The target is an addiction module antidote protein from Sphingobium, or possibly one domain of it: MMTIELTRFDAAAYLTEAEDQADLLAEALATGDVHVITQAIGIVARAHGMTELAQETGIKRQQLYRVLGPEGNPTLGTMLKLLPALGLRMRIEAAA

The binder is a nanobody (VHH) of 118 residues, which starts as: QVQLQESGGGLVQAGGSLRLSCAASGTISRILLMGWYRQAPGKERELVAGILRKSVPIYADSVKSRFTISRDNAKNTVYLQMNSLKPEDTAVYYCAASDFRSNYIEYWGQGTQVTVSS

Modelled complex:
Amino acid sequence: MMTIELTRFDAAAYLTEAEDQADLLAEALATGDVHVITQAIGIVARAHGMTELAQETGIKRQQLYRVLGPEGNPTLGTMLKLLPALGLRMRIEAAA
Amino acid sequence: QVQLQESGGGLVQAGGSLRLSCAASGTISRILLMGWYRQAPGKERELVAGILRKSVPIYADSVKSRFTISRDNAKNTVYLQMNSLKPEDTAVYYCAASDFRSNYIEYWGQGTQVTVSS
């Protein structure tokens, strides 16, 4: 008999397409919740590869885990380094 | 807290179809995954299908061409259409949900039995 207490789930393992990653981030941004947004970026970063991302951005891997972790709040400057390395770009659209 | 209400299990012959549904209520704004896990006797629970947020479907390889997951965002309800069912699909199917803050499934439905006879 197996114990059913904690079942791991990591969305990064399933987000292999850039369009899916961009959709996740757009939905997270729409919430306006910094914790949701930061965790969504963390998921996309892990899908890309944290070692590769560190090399591409010049941000130390340890620092990436910290700023994208549960208590993280990456700066706009950090976001501007991360998004291009992830193959994404930010566009601003007028609200209605 | 999130509550998950499942329906739609049952007994079906091989080759048949079933549709499962799961409605979520409570504090759902932070839900990352809504979907389905299954557990056959003597086996570990395994992911079957889910939707990340509102629109991104994911599937286990074993069901990818036969099962379709969808979501009615207005009702916060996910549906699992199971076609071309096989005896090896026999299991208890659990609606499952996680939120952005957790690498674990935090919420489980009660489970519904799906039995596929040959």

The site combines a loop region of the target (L6, T7, R8, F9) with helical residues including Y14, D20, L24, E27, H35, V36, Q39 and I43. The nanobody's CDR3 runs along the loop and reaches the helices, CDR2 spans the surface from F9 to E27, and CDR1 touches F9, D33 and I43. Numbering is sequential along each chain and follows no antibody scheme.

All structures and effects on binding described here are computed estimates, presumably reasonable, and none has been measured. Each step makes substitutions in the incumbent, the best design so far, and is compared with it.

## Step 1: S98→Y

Binder S98, in CDR3, only grazes target F9. With tyrosine in its place, predicted affinity falls sharply. The new ring does rest against F9, but binder Y104 loses its hydrogen bond to target R8, which suggests that the added bulk disturbs the neighboring part of CDR3.

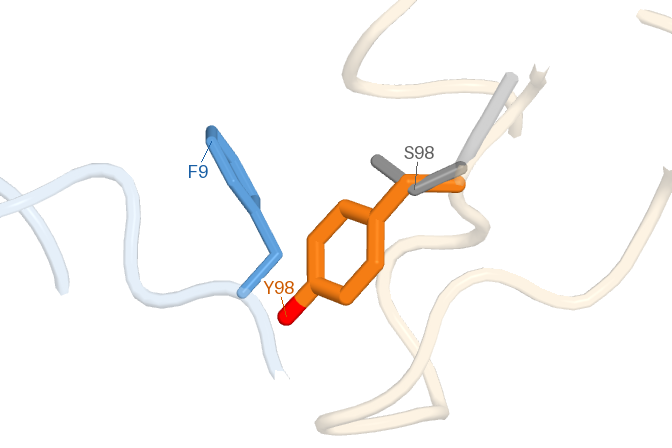
S98→Y beside target F9, with the old side chain gray, the new one orange and target residues blue. These views use one predicted model apiece and draw its polar contacts as dashes; a bond that most other predictions lack is treated as absent in the text.

## Step 2: L33→Y

Binder L33, in CDR1, lies against target F9. The tyrosine variant is disfavored by the calculation. Y33 keeps that contact and also reaches target Y14, forming a hydrogen bond. However, binder L32, L47 and S55 lose interactions with target I43, Y14 and E27 respectively, so the larger ring probably costs more in overall fit than it gains locally.

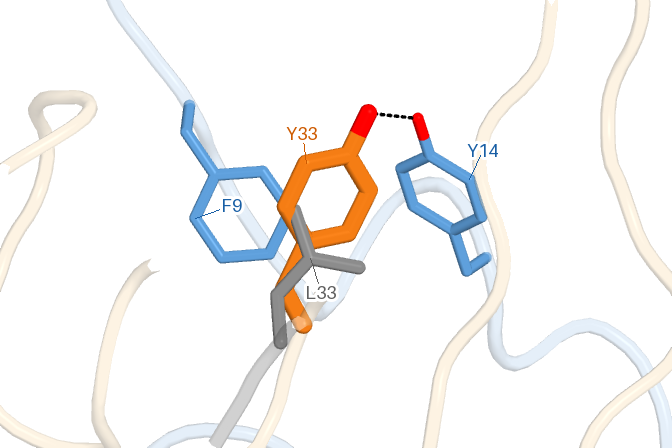
L33→Y with target F9 and Y14.

## Step 3: L32→I + L52→G

Binder L32 touches target I43, while L52 in CDR2 covers target F9, A11 and L15. Predicted binding is greatly reduced. The variant cannot be placed reliably, so its contacts are unknown. Stripping the side chain from a hydrophobic patch at position 52 is a plausible cause, although the pair is not separated.

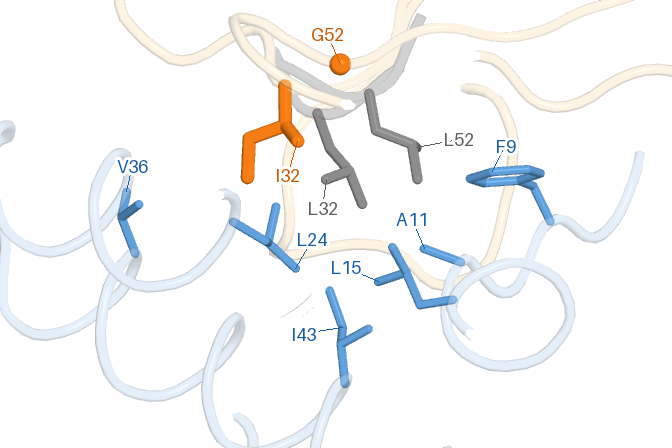
L52→G + L32→I laid onto the earlier design's pose, with target F9, A11, L15, L24, V36 and I43.

## Step 4: F100→Y + R101→F

In CDR3, F100 contacts target L24, V36, Q39, A40 and I43, and R101 leans on target H35. Predicted affinity rises, and this variant becomes the incumbent. Y100 has a narrower footprint, on V36 and Q39, while F101 spreads over H35, V36 and Q39. An aromatic ring may cover this helix face better than a flexible, charged arginine, but the gain belongs to the pair.

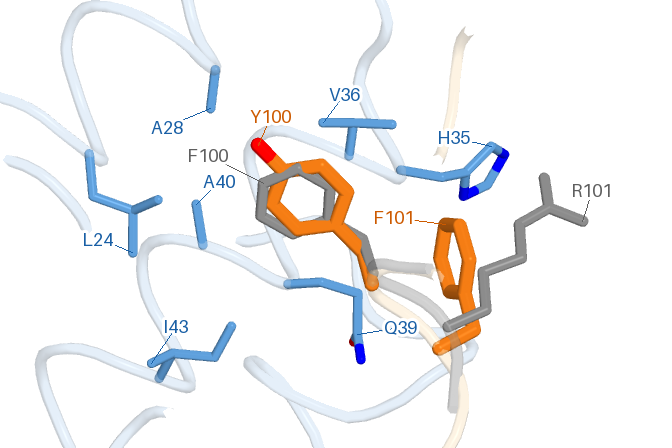
F100→Y + R101→F with target L24, A28, H35, V36, Q39, A40 and I43.

## Step 5: L32→M + R53→S

Binder L32 now merely brushes target F9, A11, L24 and I43, and R53 rests on target E27. Predicted binding is essentially unchanged, and the incumbent stays. M32 settles against F9 and A11, and S53 against L24 and E27, but binder K54 and S55 lose their hydrogen bonds to E27. The gains and losses may cancel.

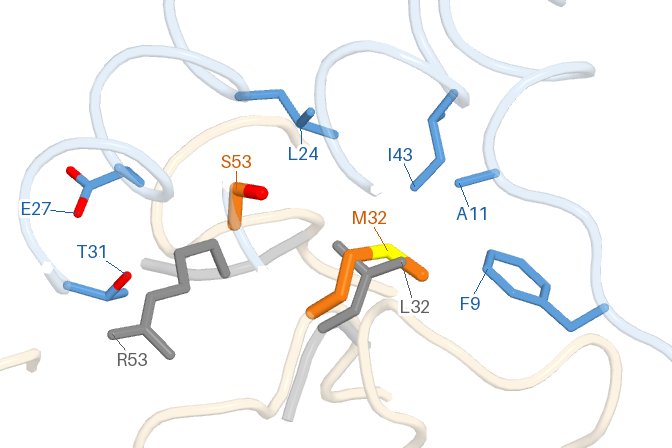
L32→M + R53→S with target F9, A11, L24, E27, T31 and I43.

## Step 6: V56→N

Binder V56, in CDR2, sits against target D20 and D23. Asparagine here is inferior by the score. It retains only D20, and the backbone of binder S55 loses its hydrogen bond to target E27. Despite the acidic surroundings, a compact nonpolar side chain may seat this loop better than a polar one.

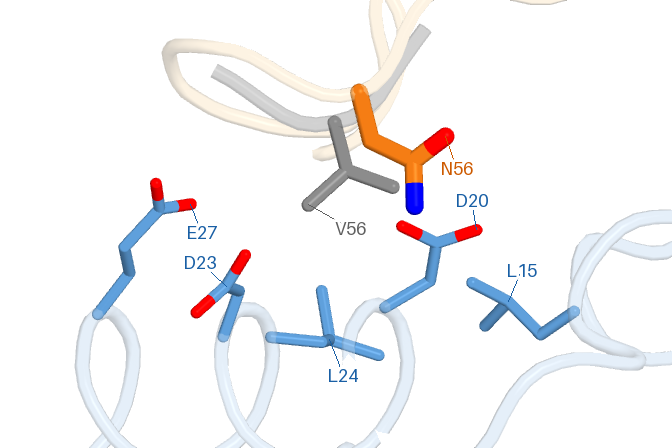
V56→N with target L15, D20, D23, L24 and E27.

## Step 7: L32→S + Y104→Q

Binder L32 is in only light contact with the target, and Y104 in CDR3 lies on target L6. Predicted affinity is much lower for the variant. S32 makes no lasting contact, whereas Q104 still reaches L6. Both substitutions replace hydrophobic bulk with a smaller polar group, which may explain the loss, but their shares are unknown.

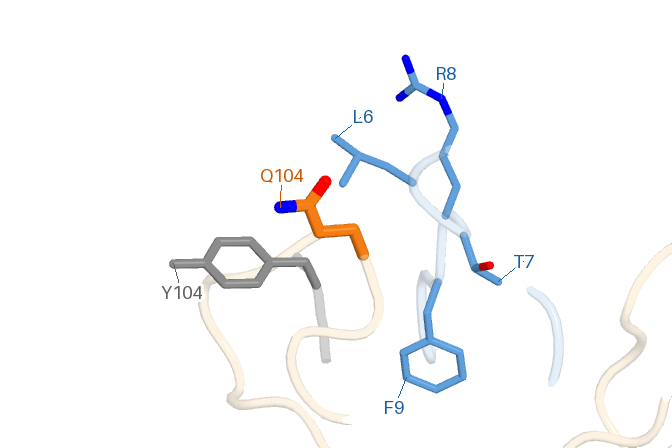
Y104→Q with target L6, T7, R8 and F9.

## Step 8: R53→Q + S55→P

Both binder residues meet target E27, R53 by packing and S55 through backbone and side-chain hydrogen bonds. The calculation strongly disfavors the pair. Q53 stays on E27, but P55 disengages, and binder L52 and V56 lose target A11 and D23. Proline has neither a backbone NH nor a hydroxyl to offer the carboxylate, making it the likelier cause.

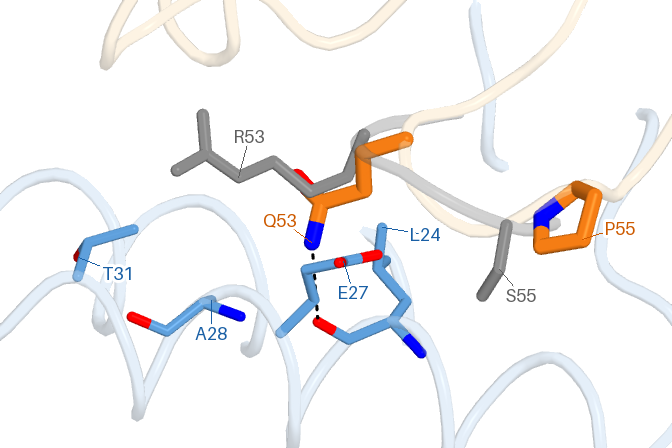
R53→Q + S55→P with target L24, E27, A28 and T31.

## Step 9: L33→I + I58→V

Binder L33 and I58 both touch target F9, and I58, in CDR2, also touches target Y14. Predicted affinity drops steeply. I33 remains on F9, but V58 reaches only Y14, and the backbone hydrogen bonds from binder K54 and S55 to target E27 disappear. Even conservative changes seem to upset the close fit around these aromatic rings.

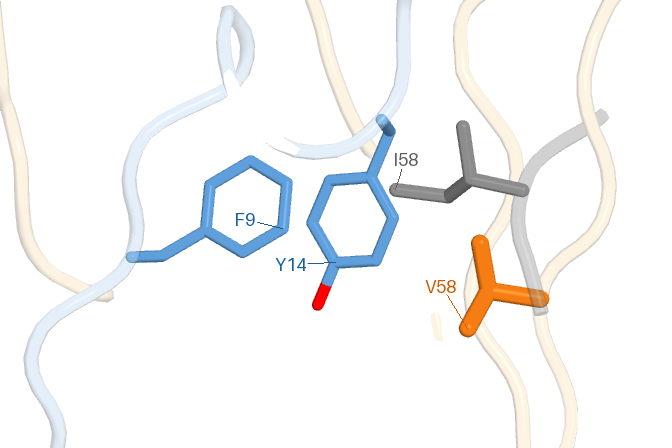
I58→V with target F9 and Y14.

## Step 10: L33→S + I58→S

The same binder residues, which flank target F9, both become serine. The result is far inferior by the score. S33 still touches F9 and S58 only target Y14, while the salt bridge between binder R30 and target D33 is lost. Small polar side chains presumably bury too little of the aromatic surface.

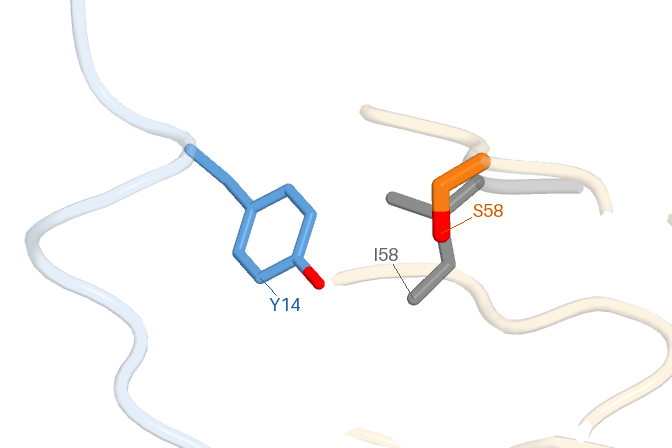
I58→S with target Y14, the old binder laid onto the new pose.

## Step 11: V56→S

Serine replaces the binder valine that contacts target D20 and D23. Predicted binding is reduced. S56 hydrogen-bonds to D20 through both backbone and side chain, yet binder K54 and S55 lose their backbone bonds to target E27. As with asparagine, a polar residue here appears to unsettle CDR2, and the new bonds do not compensate.

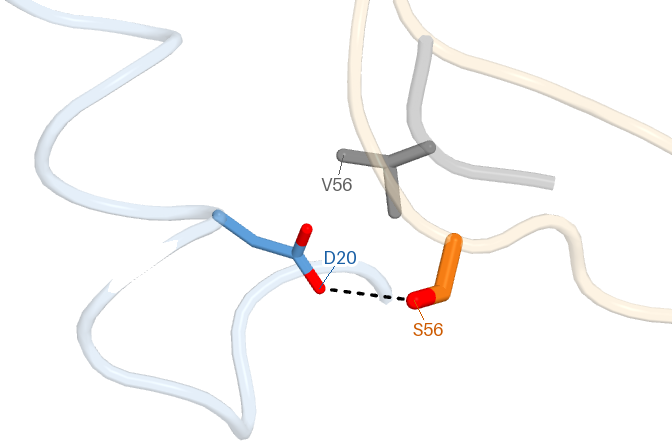
V56→S with target D20, the old binder laid onto the new pose.

## Step 12: L33→W

Binder L33, on target F9, is exchanged for the largest aromatic residue. Predicted affinity is lower. W33 keeps F9, but binder L47 leaves target Y14, and the CDR2 backbone bonds to target E27 are lost. This echoes the tyrosine variant and suggests that a large ring displaces its neighbors.

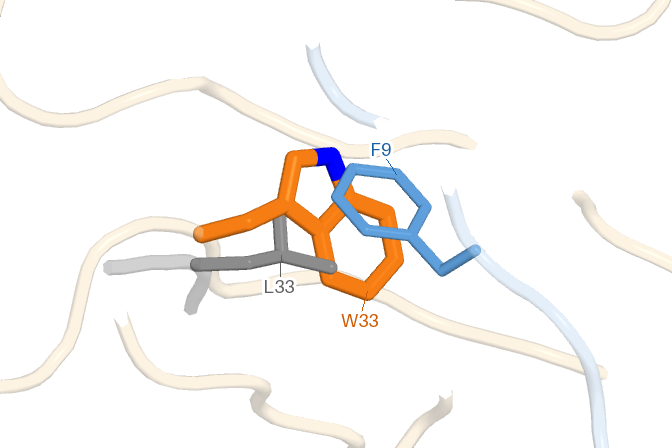
L33→W with target F9.

## Step 13: R30→E + N103→Y

Binder R30, in CDR1, forms a salt bridge with target D33 and touches target V36, while N103 in CDR3 makes a backbone-to-backbone hydrogen bond with target F9. The calculation shows no clear preference, so the incumbent is retained. E30 puts a like charge near D33, whereas Y103 keeps the backbone bond and adds contacts with target D10 and R46. Repulsion and extra packing may offset each other.

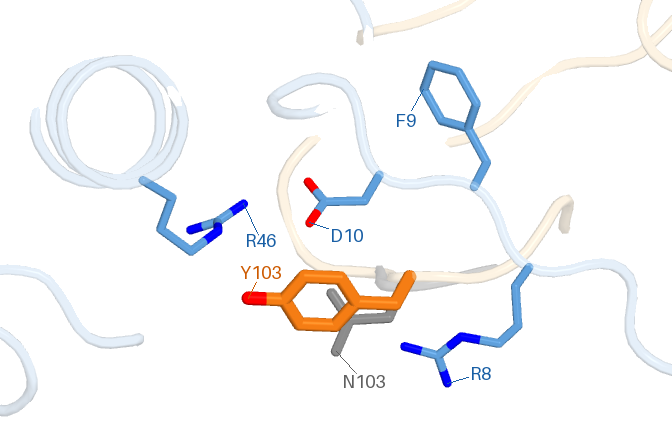
N103→Y with target R8, F9, D10 and R46.

## Step 14: R53→K + F101→Y

Binder R53 lies against target E27, and F101 covers target H35, V36 and Q39. Predicted affinity falls markedly. K53 touches target L24 as well as E27, while Y101 loses V36. The added hydroxyl may pull the ring off that hydrophobic residue, though these modest contact changes hardly explain so large a loss.

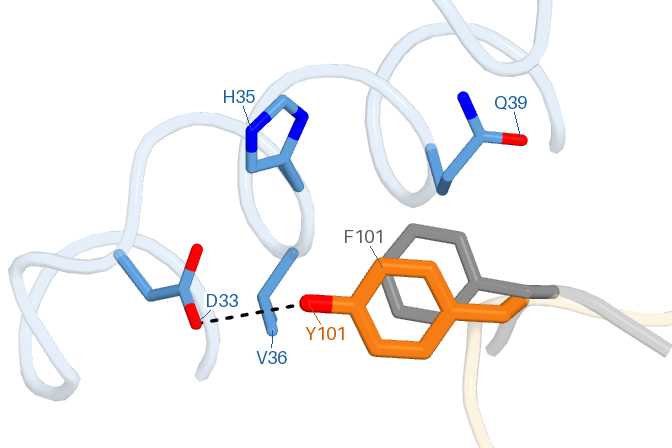
F101→Y with target D33, H35, V36 and Q39.

## Step 15: E106→L

Binder E106, in CDR3, has no persistent contact with the target. Leucine is favored by the calculation and is carried forward in the new incumbent. L106 makes no persistent contact either, so the contacts do not explain the gain. It might stabilize the loop, or removing a negative charge might help against an acidic site.

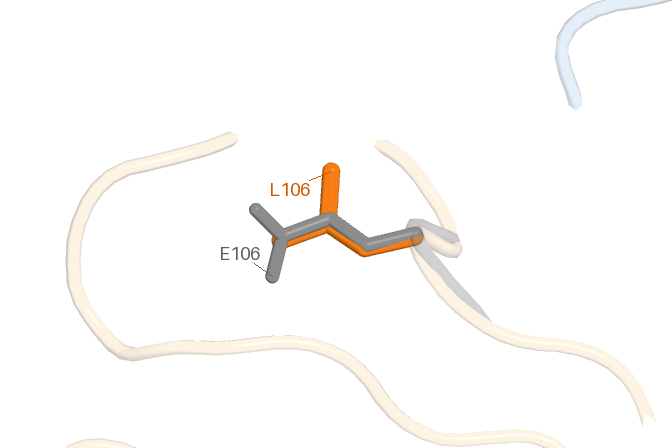
E106→L, with no target residue close enough to be drawn.

## Step 16: L33→G + S102→Y

Binder L33 sits on target F9, which S102 in CDR3 only skims. The variant is heavily disfavored by the calculation. G33 no longer engages the target, and Y102, for all its size, still only skims F9. The likely problem is an unfilled gap beside that ring, although the tyrosine may contribute.

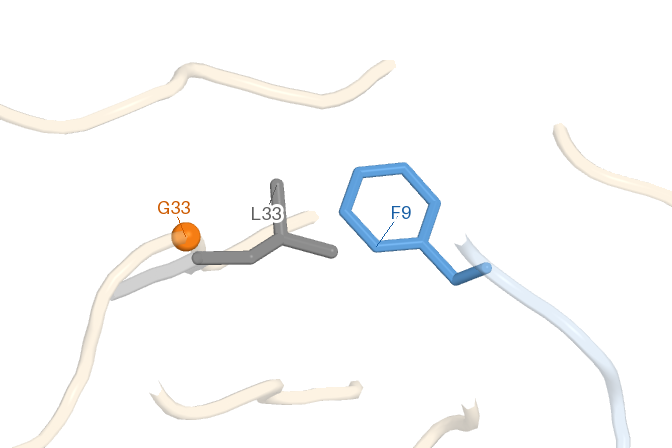
L33→G with target F9.

## Step 17: R53→G + K54→L

Binder R53 rests on target E27, and K54 hydrogen-bonds to it through the backbone. Predicted binding is improved, and the variant takes over as incumbent. G53 lies only lightly against target L24 and E27, while L54 keeps the backbone bond and adds side-chain contact with E27. Glycine may ease the turn and leucine improve its packing. Whichever matters more, neither positive charge appears necessary beside this glutamate.

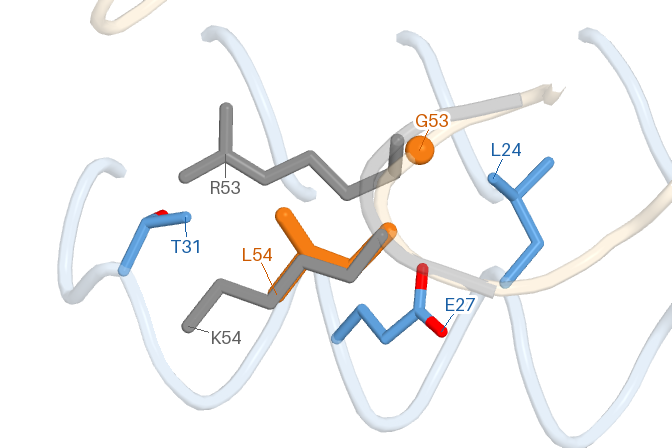
R53→G + K54→L with target L24, E27 and T31.

## Step 18: L33→Q + F101→Y

Binder L33 contacts target F9, and F101 contacts target H35, V36 and Q39. Predicted affinity is far lower. Q33 stays on F9 but brings a polar amide to a nonpolar surface, and Y101 again loses V36, as does binder R30. Either substitution could be responsible, since both positions have already featured in disfavored variants.

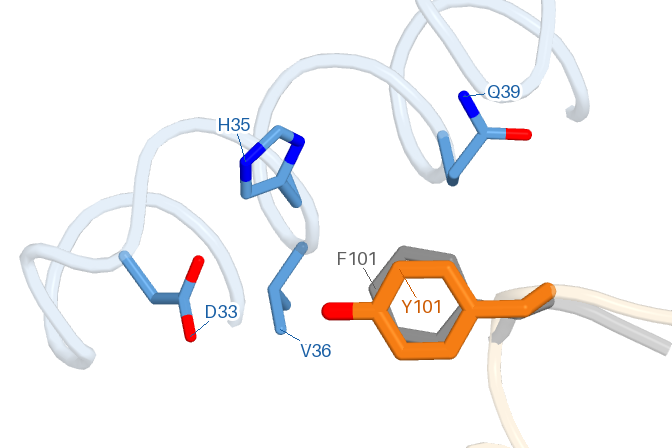
F101→Y with target D33, H35, V36 and Q39.

## Step 19: L52→P

Binder L52 spans target F9, A11 and L15. With proline, predicted binding is severely reduced. P52 retains only F9, binder S55 loses its hydrogen bonds to target E27, and binder L47 leaves target Y14. The short, rigid residue probably both uncovers the hydrophobic patch and distorts CDR2.

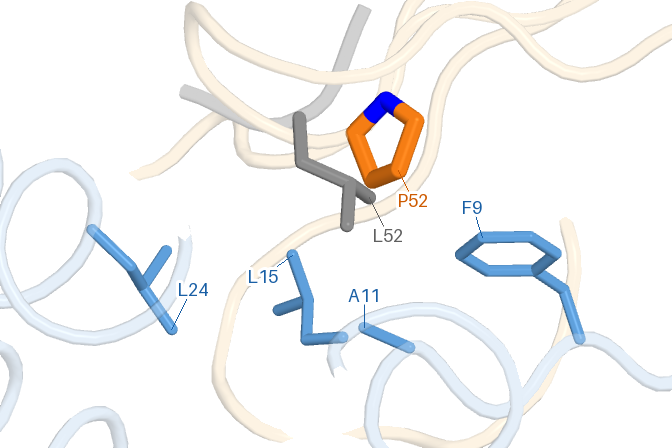
L52→P with target F9, A11, L15 and L24.

## What the target asks of a binder

The best design is the incumbent from step 17, carrying R53→G + K54→L + F100→Y + R101→F + E106→L. Its predicted affinity is much higher than that of the starting design, and its interface is modelled with confidence.

Its sequence is: QVQLQESGGGLVQAGGSLRLSCAASGTISRILLMGWYRQAPGKERELVAGILGLSVPIYADSVKSRFTISRDNAKNTVYLQMNSLKPEDTAVYYCAASDYFSNYILYWGQGTQVTVSS

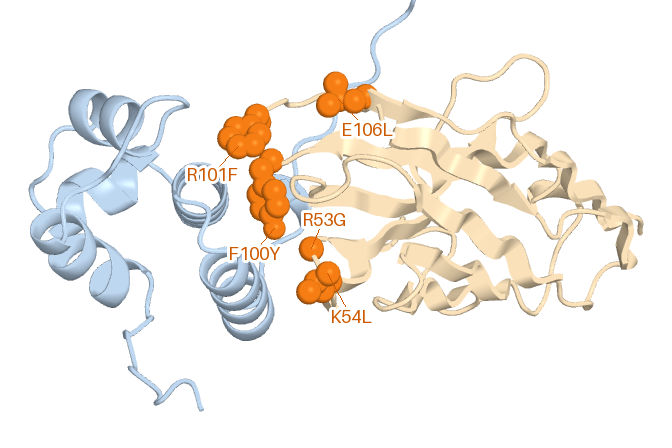
The whole final complex, with the target pale blue, the binder pale orange and side chains that differ from the start as orange spheres.

The predictions favor a close aliphatic fit around target F9 and Y14, supplied by binder L33, L52 and I58. No variant that alters these positions matches the incumbent. Along the target loop, the best design keeps backbone hydrogen bonds from binder N103 to target F9 and from binder I105 to target T7, with Y104 covering target L6 to R8 and framework Y37 and W108 against T7.

At target E27, the calculation favors a CDR2 turn that offers hydrogen bonds from the backbone at 54 and 55 and from the serine hydroxyl, with G53 and L54 preferred as a pair and nonpolar valine at 56. The helix bearing target H35, V36, Q39 and A40 is best served by the aromatic pair Y100 and F101. Leucine is preferred to glutamate at binder 106, without direct contact. Binder R30 pairs with target D33, although reversing its charge is tolerated alongside N103→Y.

The predictions argue against large rings at binder 33 and 98, polar residues at 56 and proline at 52. Proline at 55 and tyrosine at 101 are also suspect, though tested only in combination. A new contact or hydrogen bond is of little predicted value when it comes at the expense of the surrounding fit.